# Shaping a minibinder for tRNA-specific adenosine deaminase

The target is bacterial tRNA-specific adenosine deaminase.

Target sequence: MTTHEQFLAQAIELARHNVEERGGRPFGAVLVRDGAVVATGVNEMGASGDPTAHAELQAIRAAARALGALRLDGCTVYASGHPCPMCLAAMTMAGVTAVYYAHSNDEGAPYGLSTAGVYAELAKPLADQAMTIRHLPVRVGGLDLYGLWRDRQRG

Starting minibinder: MSEEEILEKYLYKAFQEGRAELKEIAKEKGISEEDFKNGINYAAVEIQISIKDPNYKGGRKELLAIAEEELYKKIVEIAYDYMLEYYKEKGLLK

Structure prediction before any mutation:
Amino acid sequence: MTTHEQFLAQAIELARHNVEERGGRPFGAVLVRDGAVVATGVNEMGASGDPTAHAELQAIRAAARALGALRLDGCTVYASGHPCPMCLAAMTMAGVTAVYYAHSNDEGAPYGLSTAGVYAELAKPLADQAMTIRHLPVRVGGLDLYGLWRDRQRG
Amino acid sequence: MSEEEILEKYLYKAFQEGRAELKEIAKEKGISEEDFKNGINYAAVEIQISIKDPNYKGGRKELLAIAEEELYKKIVEIAYDYMLEYYKEKGLLK
Repeated sequence: MTTHEQFLAQAIELARHNVEERGGRPFGAVLVRDGAVVATGVNEMGASGDPTAHAELQAIRAAARALGALRLDGCTVYASGHPCPMCLAAMTMAGVTAVYYAHSNDEGAPYGLSTAGVYAELAKPLADQAMTIRHLPVRVGGLDLYGLWRDRQRG
Repeated sequence: MSEEEILEKYLYKAFQEGRAELKEIAKEKGISEEDFKNGINYAAVEIQISIKDPNYKGGRKELLAIAEEELYKKIVEIAYDYMLEYYKEKGLLK
């Protein structure tokens, strides 16, 4: 097996363990930098009551703690299944440069595990999405909120 | 932070600090550089599982019982055991 395939096998083993020993959903992730495991994650939605506790997001949070950094530049994520749009966005925002996954959304679909529908929904113009998304430009007195933040960065 | 988050925070650093020692041990057993990399990464994932599951293999209780200054040494010891498990399963031990 290639190095990528070996990390994917580890992500799958995390997913298997999560199902068999923790009663969780079949998702695992391994986050790697410079060929070394930095952190891992499994789906913890049921265990934590957190609907965002996807394996990849858990791995990103753990990696940020381990590296002491908000950026994960140079990191690769290996996911047992296709990342959902939330996890892909989180990887993008954190600067993760590559993701590999083993099980496709098509493979997950018969089990109710596909996020293909969420990808399709998010690809629509905002006005066409089912969620009500409105800009209400409220101002609070003379508060320059982003100016306040900028100025506190300078000291 | 929870005990698990604290262990997760320091695990990667401990592996980086213990890497040279683990590499020398692997070399003494005739393990290739590539198989050393695979073995240490196997151990890293197994320790991550152990942190989250108190009934999984070994490691969690031992790690939680240690003062932070000794954590790196214990992680190296546990990682070594998992690396040997990997090599035995792959038929790489002489």

All structures here are computer models, and every effect on binding is predicted from them rather than measured.

## Polar contacts on the binder's helices

The first candidate carries E8F/N41D, and our model suggests that it hinders recognition of the target. In the starting design, E8 on helix 1 forms a salt bridge with target R65, while N41 on helix 2 hydrogen-bonds to the target backbone at G35 and V37. Phenylalanine cannot pair with a charge, and aspartate lacks asparagine's hydrogen-bond donor. Either could matter, but the candidate has no reliable modelled position on the target.

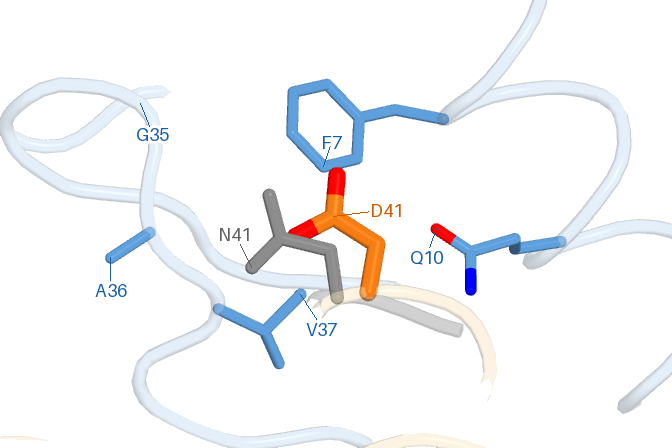
N41D laid onto the earlier pose near target F7, G35 and V37, with the old side chain gray, the new one orange and target residues blue. These views use one predicted model apiece and draw its polar contacts as dashes; the text goes by what most predictions agree on, which may be fewer bonds.

When E4R/K52R is introduced into the starting design, predicted binding improves. E4 had no lasting contact, whereas R4 forms a salt bridge with target E44, despite sitting near the positive target R22. K52 used to pair with that glutamate. R52 instead lies against target T40 and hydrogen-bonds to it, backbone included. The two arginines seem to divide the work, and both enter the working design.

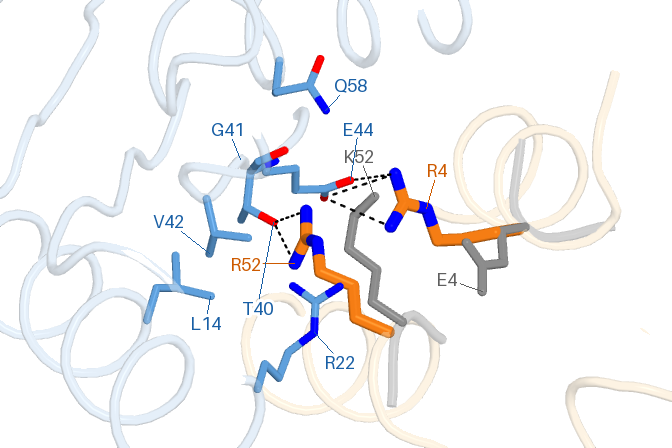
K52R and E4R with target R22, T40 and E44.

## Helix 2 against the target's V37

The interaction made by the A44L/V45I variant is predicted to lose much of the working design's strength. Binder A44 rests on target V37, and binder V45 nestles among target Q10, L14, V30 and V37. Both replacements are hydrophobic but larger, and the model can no longer place the binder with confidence. A snug patch with little spare room is a likely explanation.

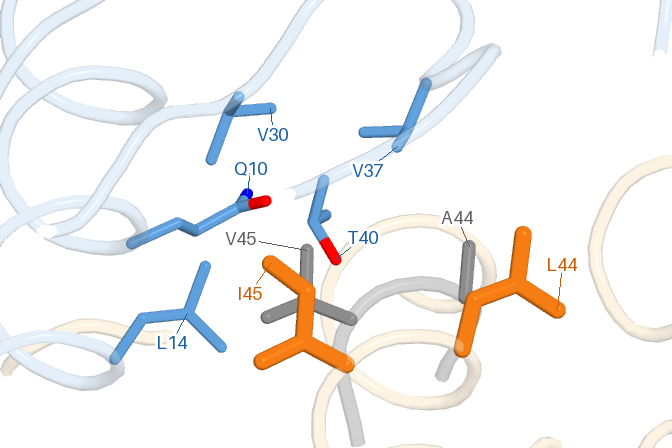
V45I and A44L with target L14, V30 and V37.

Our model suggests that R4H/K9R/A44G severely hinders recognition. Histidine is shorter than R4 and mostly uncharged, a poor partner for target E44. Binder K9 lies against target R65, where arginine would keep like charges together. Glycine removes the methyl group touching target V37 and tends to loosen helices. No dependable complex emerges, and the causes cannot be separated.

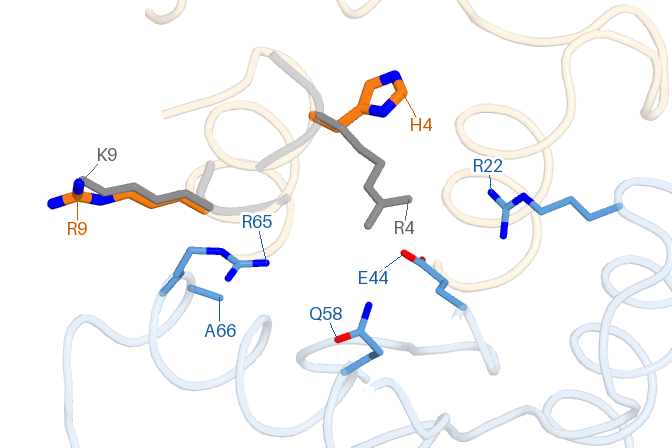
K9R and R4H with target R22, E44 and R65.

## The binder's loop and its surroundings

With L64K/Y80E in the working design, computed binding holds about steady. Binder position 64 is in a loop and position 80 is on helix 4, and neither engages the target before or after. That probably explains why adding charges makes so little difference. The pair is not kept.

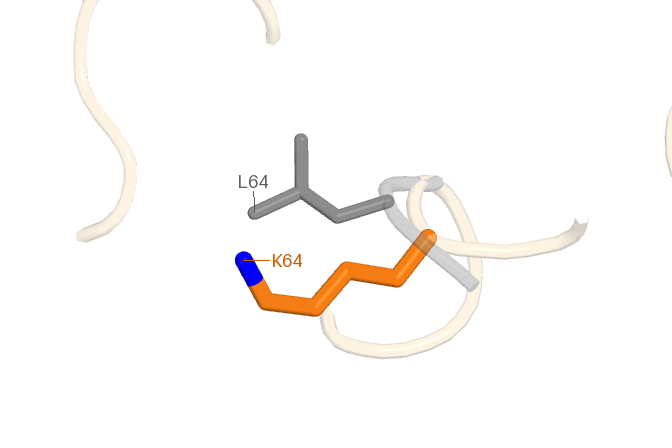
L64K, with no target residue close enough to draw.

The Y42K/D53A variant is expected to keep roughly the strength of the working design. Binder position 42 only grazes target Q10 with either side chain. In the loop, alanine gives up D53's hydrogen bond to target H17, and binder Y56 slips off that histidine too. However, it also removes a negative charge near target E21, and binder R52 gains contact with target V42. These effects may cancel, and the working design stays unchanged.

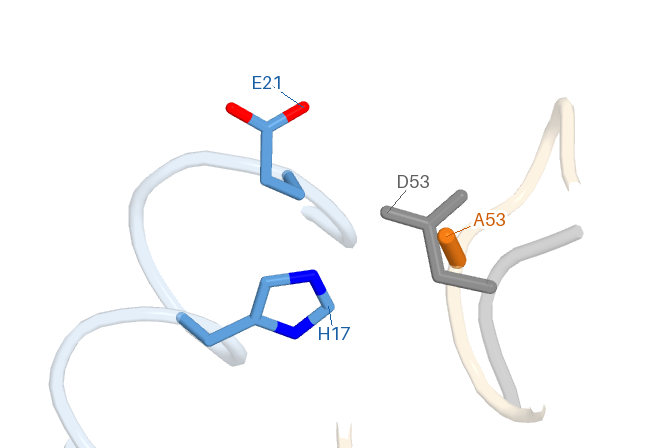
D53A with target H17 and E21.

## The target's strands and nearby hydrophobic residues

Our model suggests that N41D/I49G greatly weakens recognition. Aspartate again takes away the amide donor that N41 offers the target backbone, while glycine strips out the side chain covering target L14 and H17. The binder finds no convincing pose. Both candidates containing N41D have now fared this way, which casts suspicion on it without isolating it.

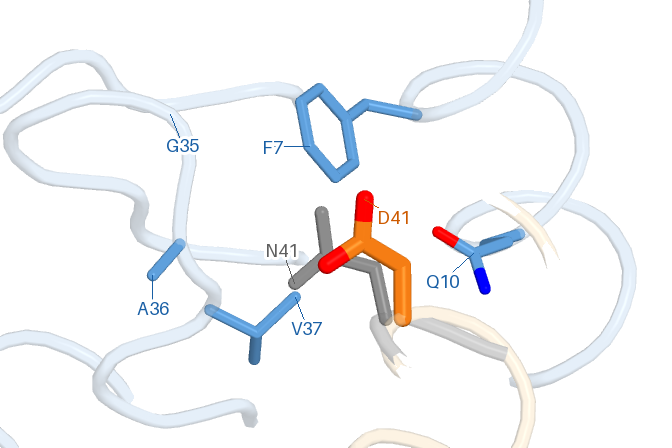
N41D with target F7, G35 and V37.

When E8Y/V45T is introduced, predicted binding declines sharply. Tyrosine cannot maintain E8's salt bridge with target R65. Threonine has nearly the shape of V45, but would bring a hydroxyl group toward the oily target residues L14, V30 and V37. With the docking uncertain, the lost charge pair and the buried polar group are both plausible causes.

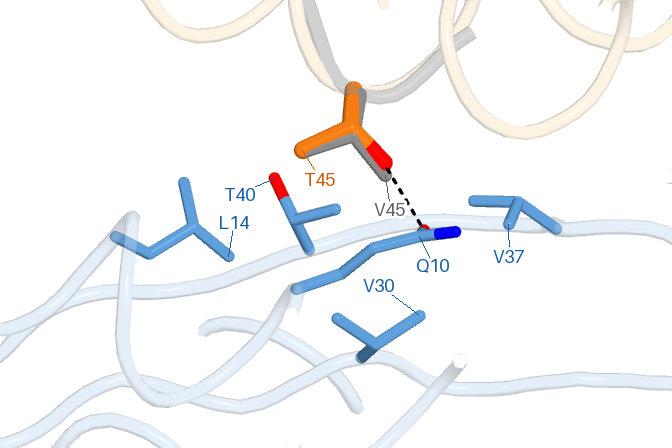
V45T with target Q10, L14, V30 and V37.

The R4E/Y12V variant is computed to bind far more weakly than the working design. Returning position 4 to glutamate swaps attraction to target E44 for possible repulsion. On the same binder helix, Y12 spreads across target V37, V38 and L67, a span that valine is probably too short to cover. The model offers no trustworthy arrangement to check this against.

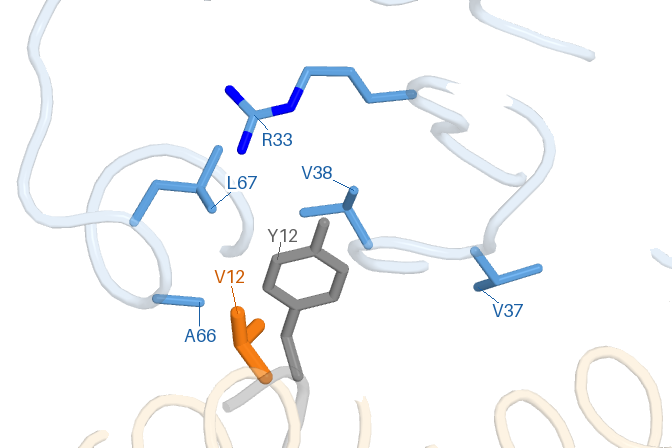
Y12V with target V37, V38 and L67.

## Around the target's T40 and L14

Our model suggests that E46H/Q48N/A67S greatly enhances recognition. On helix 2, E46 had no regular partner, and H46 just brushes target Q10 and E13. The shorter N48 stays against target T40, though without Q48's hydrogen bond in this model. Binder position 67, in a loop, remains out of contact.

Elsewhere, binder E8 settles against target A62, binder R52 meets target V42, and like-charge encounters with target R22 and E21 disappear, although N41 loses a backbone hydrogen bond to target Q10. Removing an acid near target E13 may help, but these modest shifts do not fully explain so large a gain. All three replacements join the working design.

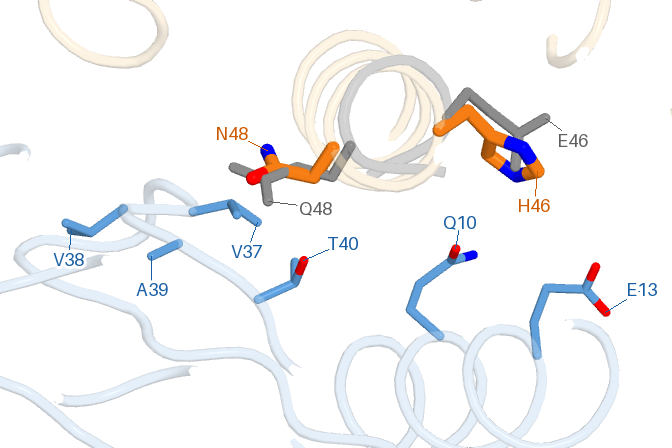
Q48N and E46H with target Q10, E13 and T40.

Once R4L/I49A is added, modelled binding declines. Leucine abandons the salt bridge to target E44, and alanine only skims target L14 and T40, where I49 sat firmly on L14 and H17. Binder E5 also loses its salt bridge to target R65, and R52 loses hydrogen bonds to target R22 and T40. New packing by binder V45 and D53 apparently cannot compensate.

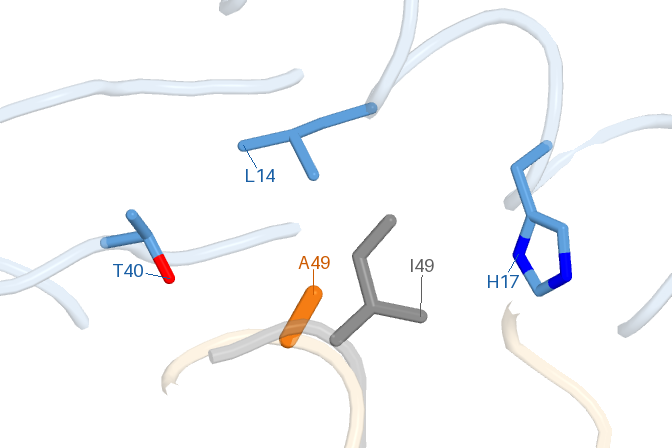
I49A with target L14, H17 and T40.

## The flanks at the target's R65 and H17

The interaction made by the E8D/Y56T variant is predicted to be far weaker. D8 preserves both the salt bridge to target R65 and the contact with target A62. The visible damage is in the binder's loop, where threonine fails to reach target H17 as the Y56 ring did, and D53 loses its hydrogen bond there. Yet similar losses were tolerated with Y42K/D53A, so they may not be the whole story.

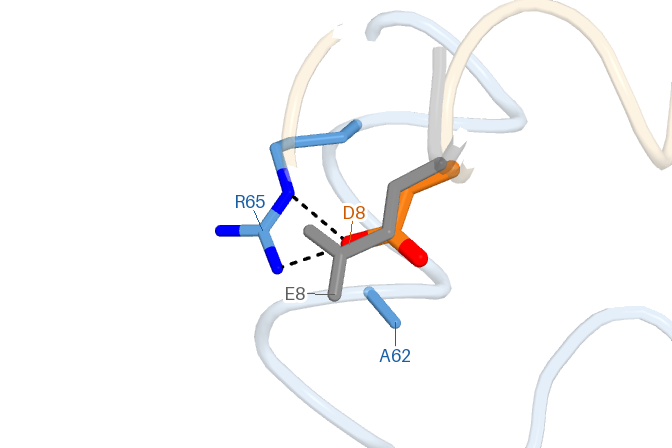
E8D with target A62 and R65.

Our model suggests that Y12W/R19I hinders recognition. Tryptophan keeps the tyrosine's contacts with target V37, V38 and L67 and extends to A66. Isoleucine drops R19's faint touch on target A36, and binder R52 leaves target V42. The contacts give no clear reason for the decline, but a larger ring touching more of the target does not ensure a better candidate.

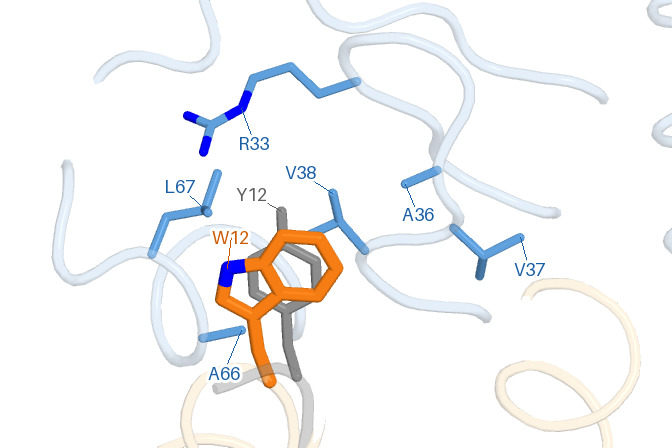
Y12W with target V37, V38, A66 and L67.

When E5D/D53R goes into the working design, predicted binding falls steeply. D5 still pairs with target R65, and R53 trades the hydrogen bond to target H17 for packing there and a salt bridge with target E21. That looks attractive locally, but binder Y12 leaves target V37, Y56 leaves target H17, and N38 loses its hydrogen bond to target Q6. Binder R4 also moves back near target R22. The new charge pair may come at the cost of the wider fit.

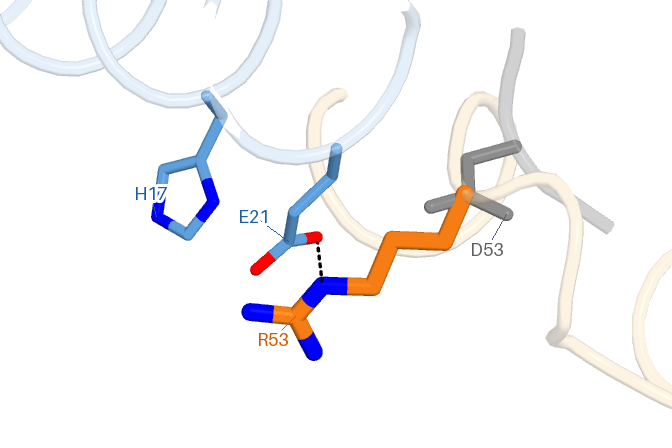
D53R with target H17 and E21.

## The middle of helix 2 and the binder's outer positions

The N41Y/Y42R variant is expected to lose a great deal of binding strength. N41 fits against target F7 and V37 while bonding to the target backbone, a job that a bulky tyrosine is unlikely to reproduce. The binder's placement becomes unreliable. Position 42 lightly touches target Q10 and accepted lysine earlier, so N41Y is the likelier cause.

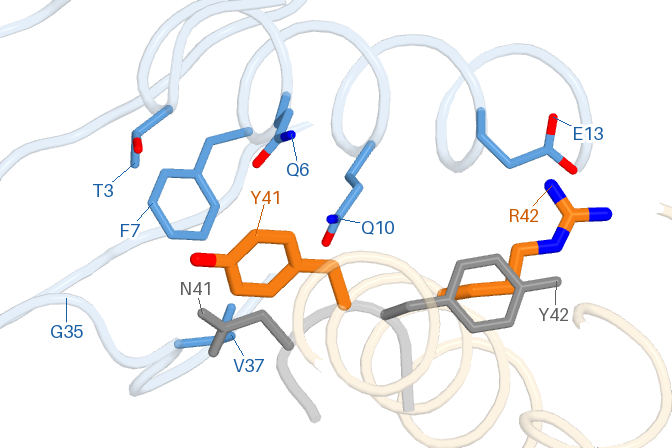
N41Y and Y42R with target F7, Q10, G35 and V37.

Our model suggests that A44D/V45Y strongly impairs recognition. Aspartate would press a charge onto target V37, and tyrosine would force a large ring into valine's space beside target L14 and V30. No credible complex results. Every candidate altering binder position 44 or 45 has fared badly, consistent with tight limits on size and polarity, though none changed just one residue.

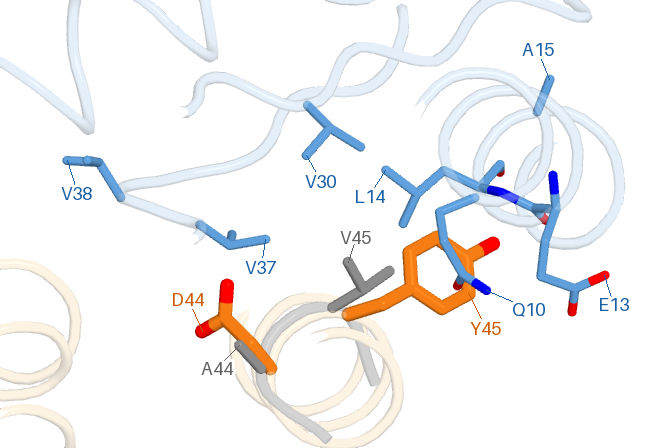
V45Y and A44D laid onto the earlier pose, with target L14, V30 and V37.

With L64K/I78F introduced, computed binding improves. Neither the loop position nor position 78 on helix 4 engages the target, before or after, so contacts do not explain the gain. L64K was part of a neutral pair earlier, which hints at F78, perhaps acting through the binder's own packing, but neither is tested alone. Both are carried forward.

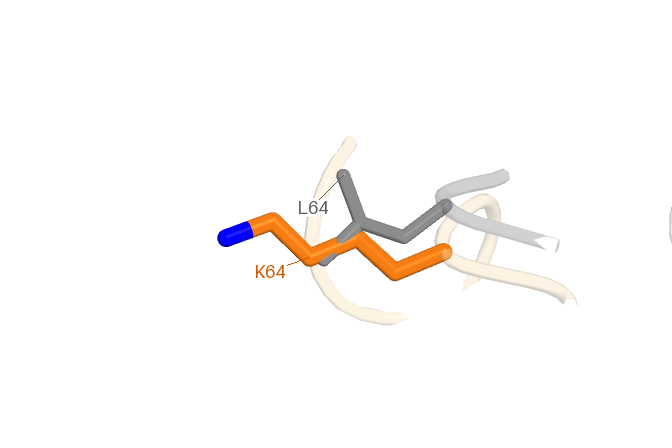
L64K, with no target residue within drawing range.

The A20E/Y80E variant is predicted to retain about the strength of the working design. These positions on binder helices 1 and 4 make no sustained contact with the target in either form, so the added negative charges probably have little to act on. They are not adopted.

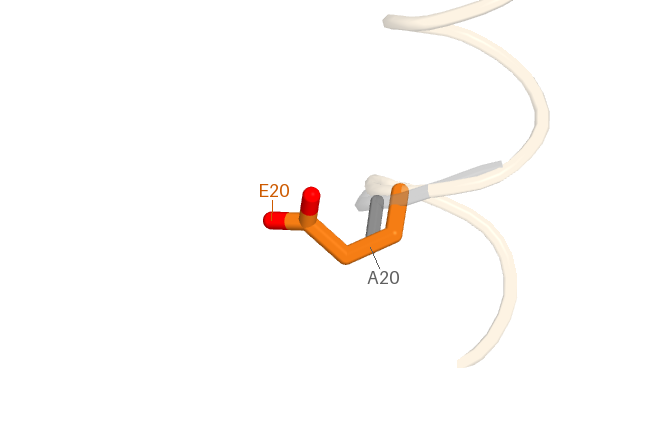
A20E, with no target residue near enough to show.

## The whole interface

The best design carries E4R/E46H/Q48N/K52R/L64K/A67S/I78F. It is predicted to bind far better than the starting design, with a confidently modelled interface in which binder N48 does hydrogen-bond to target T40.

Final minibinder: MSEREILEKYLYKAFQEGRAELKEIAKEKGISEEDFKNGINYAAVHINISIRDPNYKGGRKELKAISEEELYKKIVEFAYDYMLEYYKEKGLLK

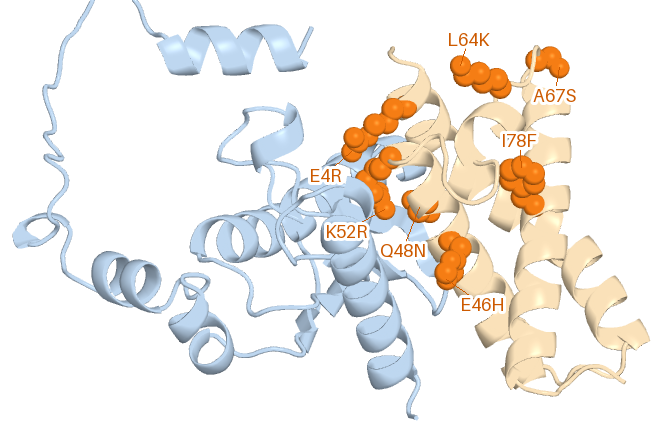
The final complex, with the target pale blue, the binder pale orange and side chains that differ from the start as orange spheres.

Because replacements came in groups, the preferences at individual positions are inferences. At the centre, the predictions favor a close, mostly hydrophobic fit over target L14, V30 and V37, using the binder's small A44 and V45 and its larger I49. Beside these, binder N41 supplies a compact amide for the backbone of target G35 and V37, and Y12 lays an aromatic ring across target V37, V38 and L67.

Around the rim, the predictions favor acids at binder positions 5 and 8 for target R65, preferably glutamates, and arginine at position 4 for target E44. Binder N48 and R52 provide hydrogen bonds to target T40, and N38 provides one to target Q6. Binder D53 and Y56 cover target H17, although alanine at 53 was tolerated in one candidate.

The modelled outcomes argue against adding bulk or polarity at binder positions 44 and 45, replacing N41, shrinking the side chains at 12, 44 or 49, and accepting a new salt bridge that unsettles the existing fit.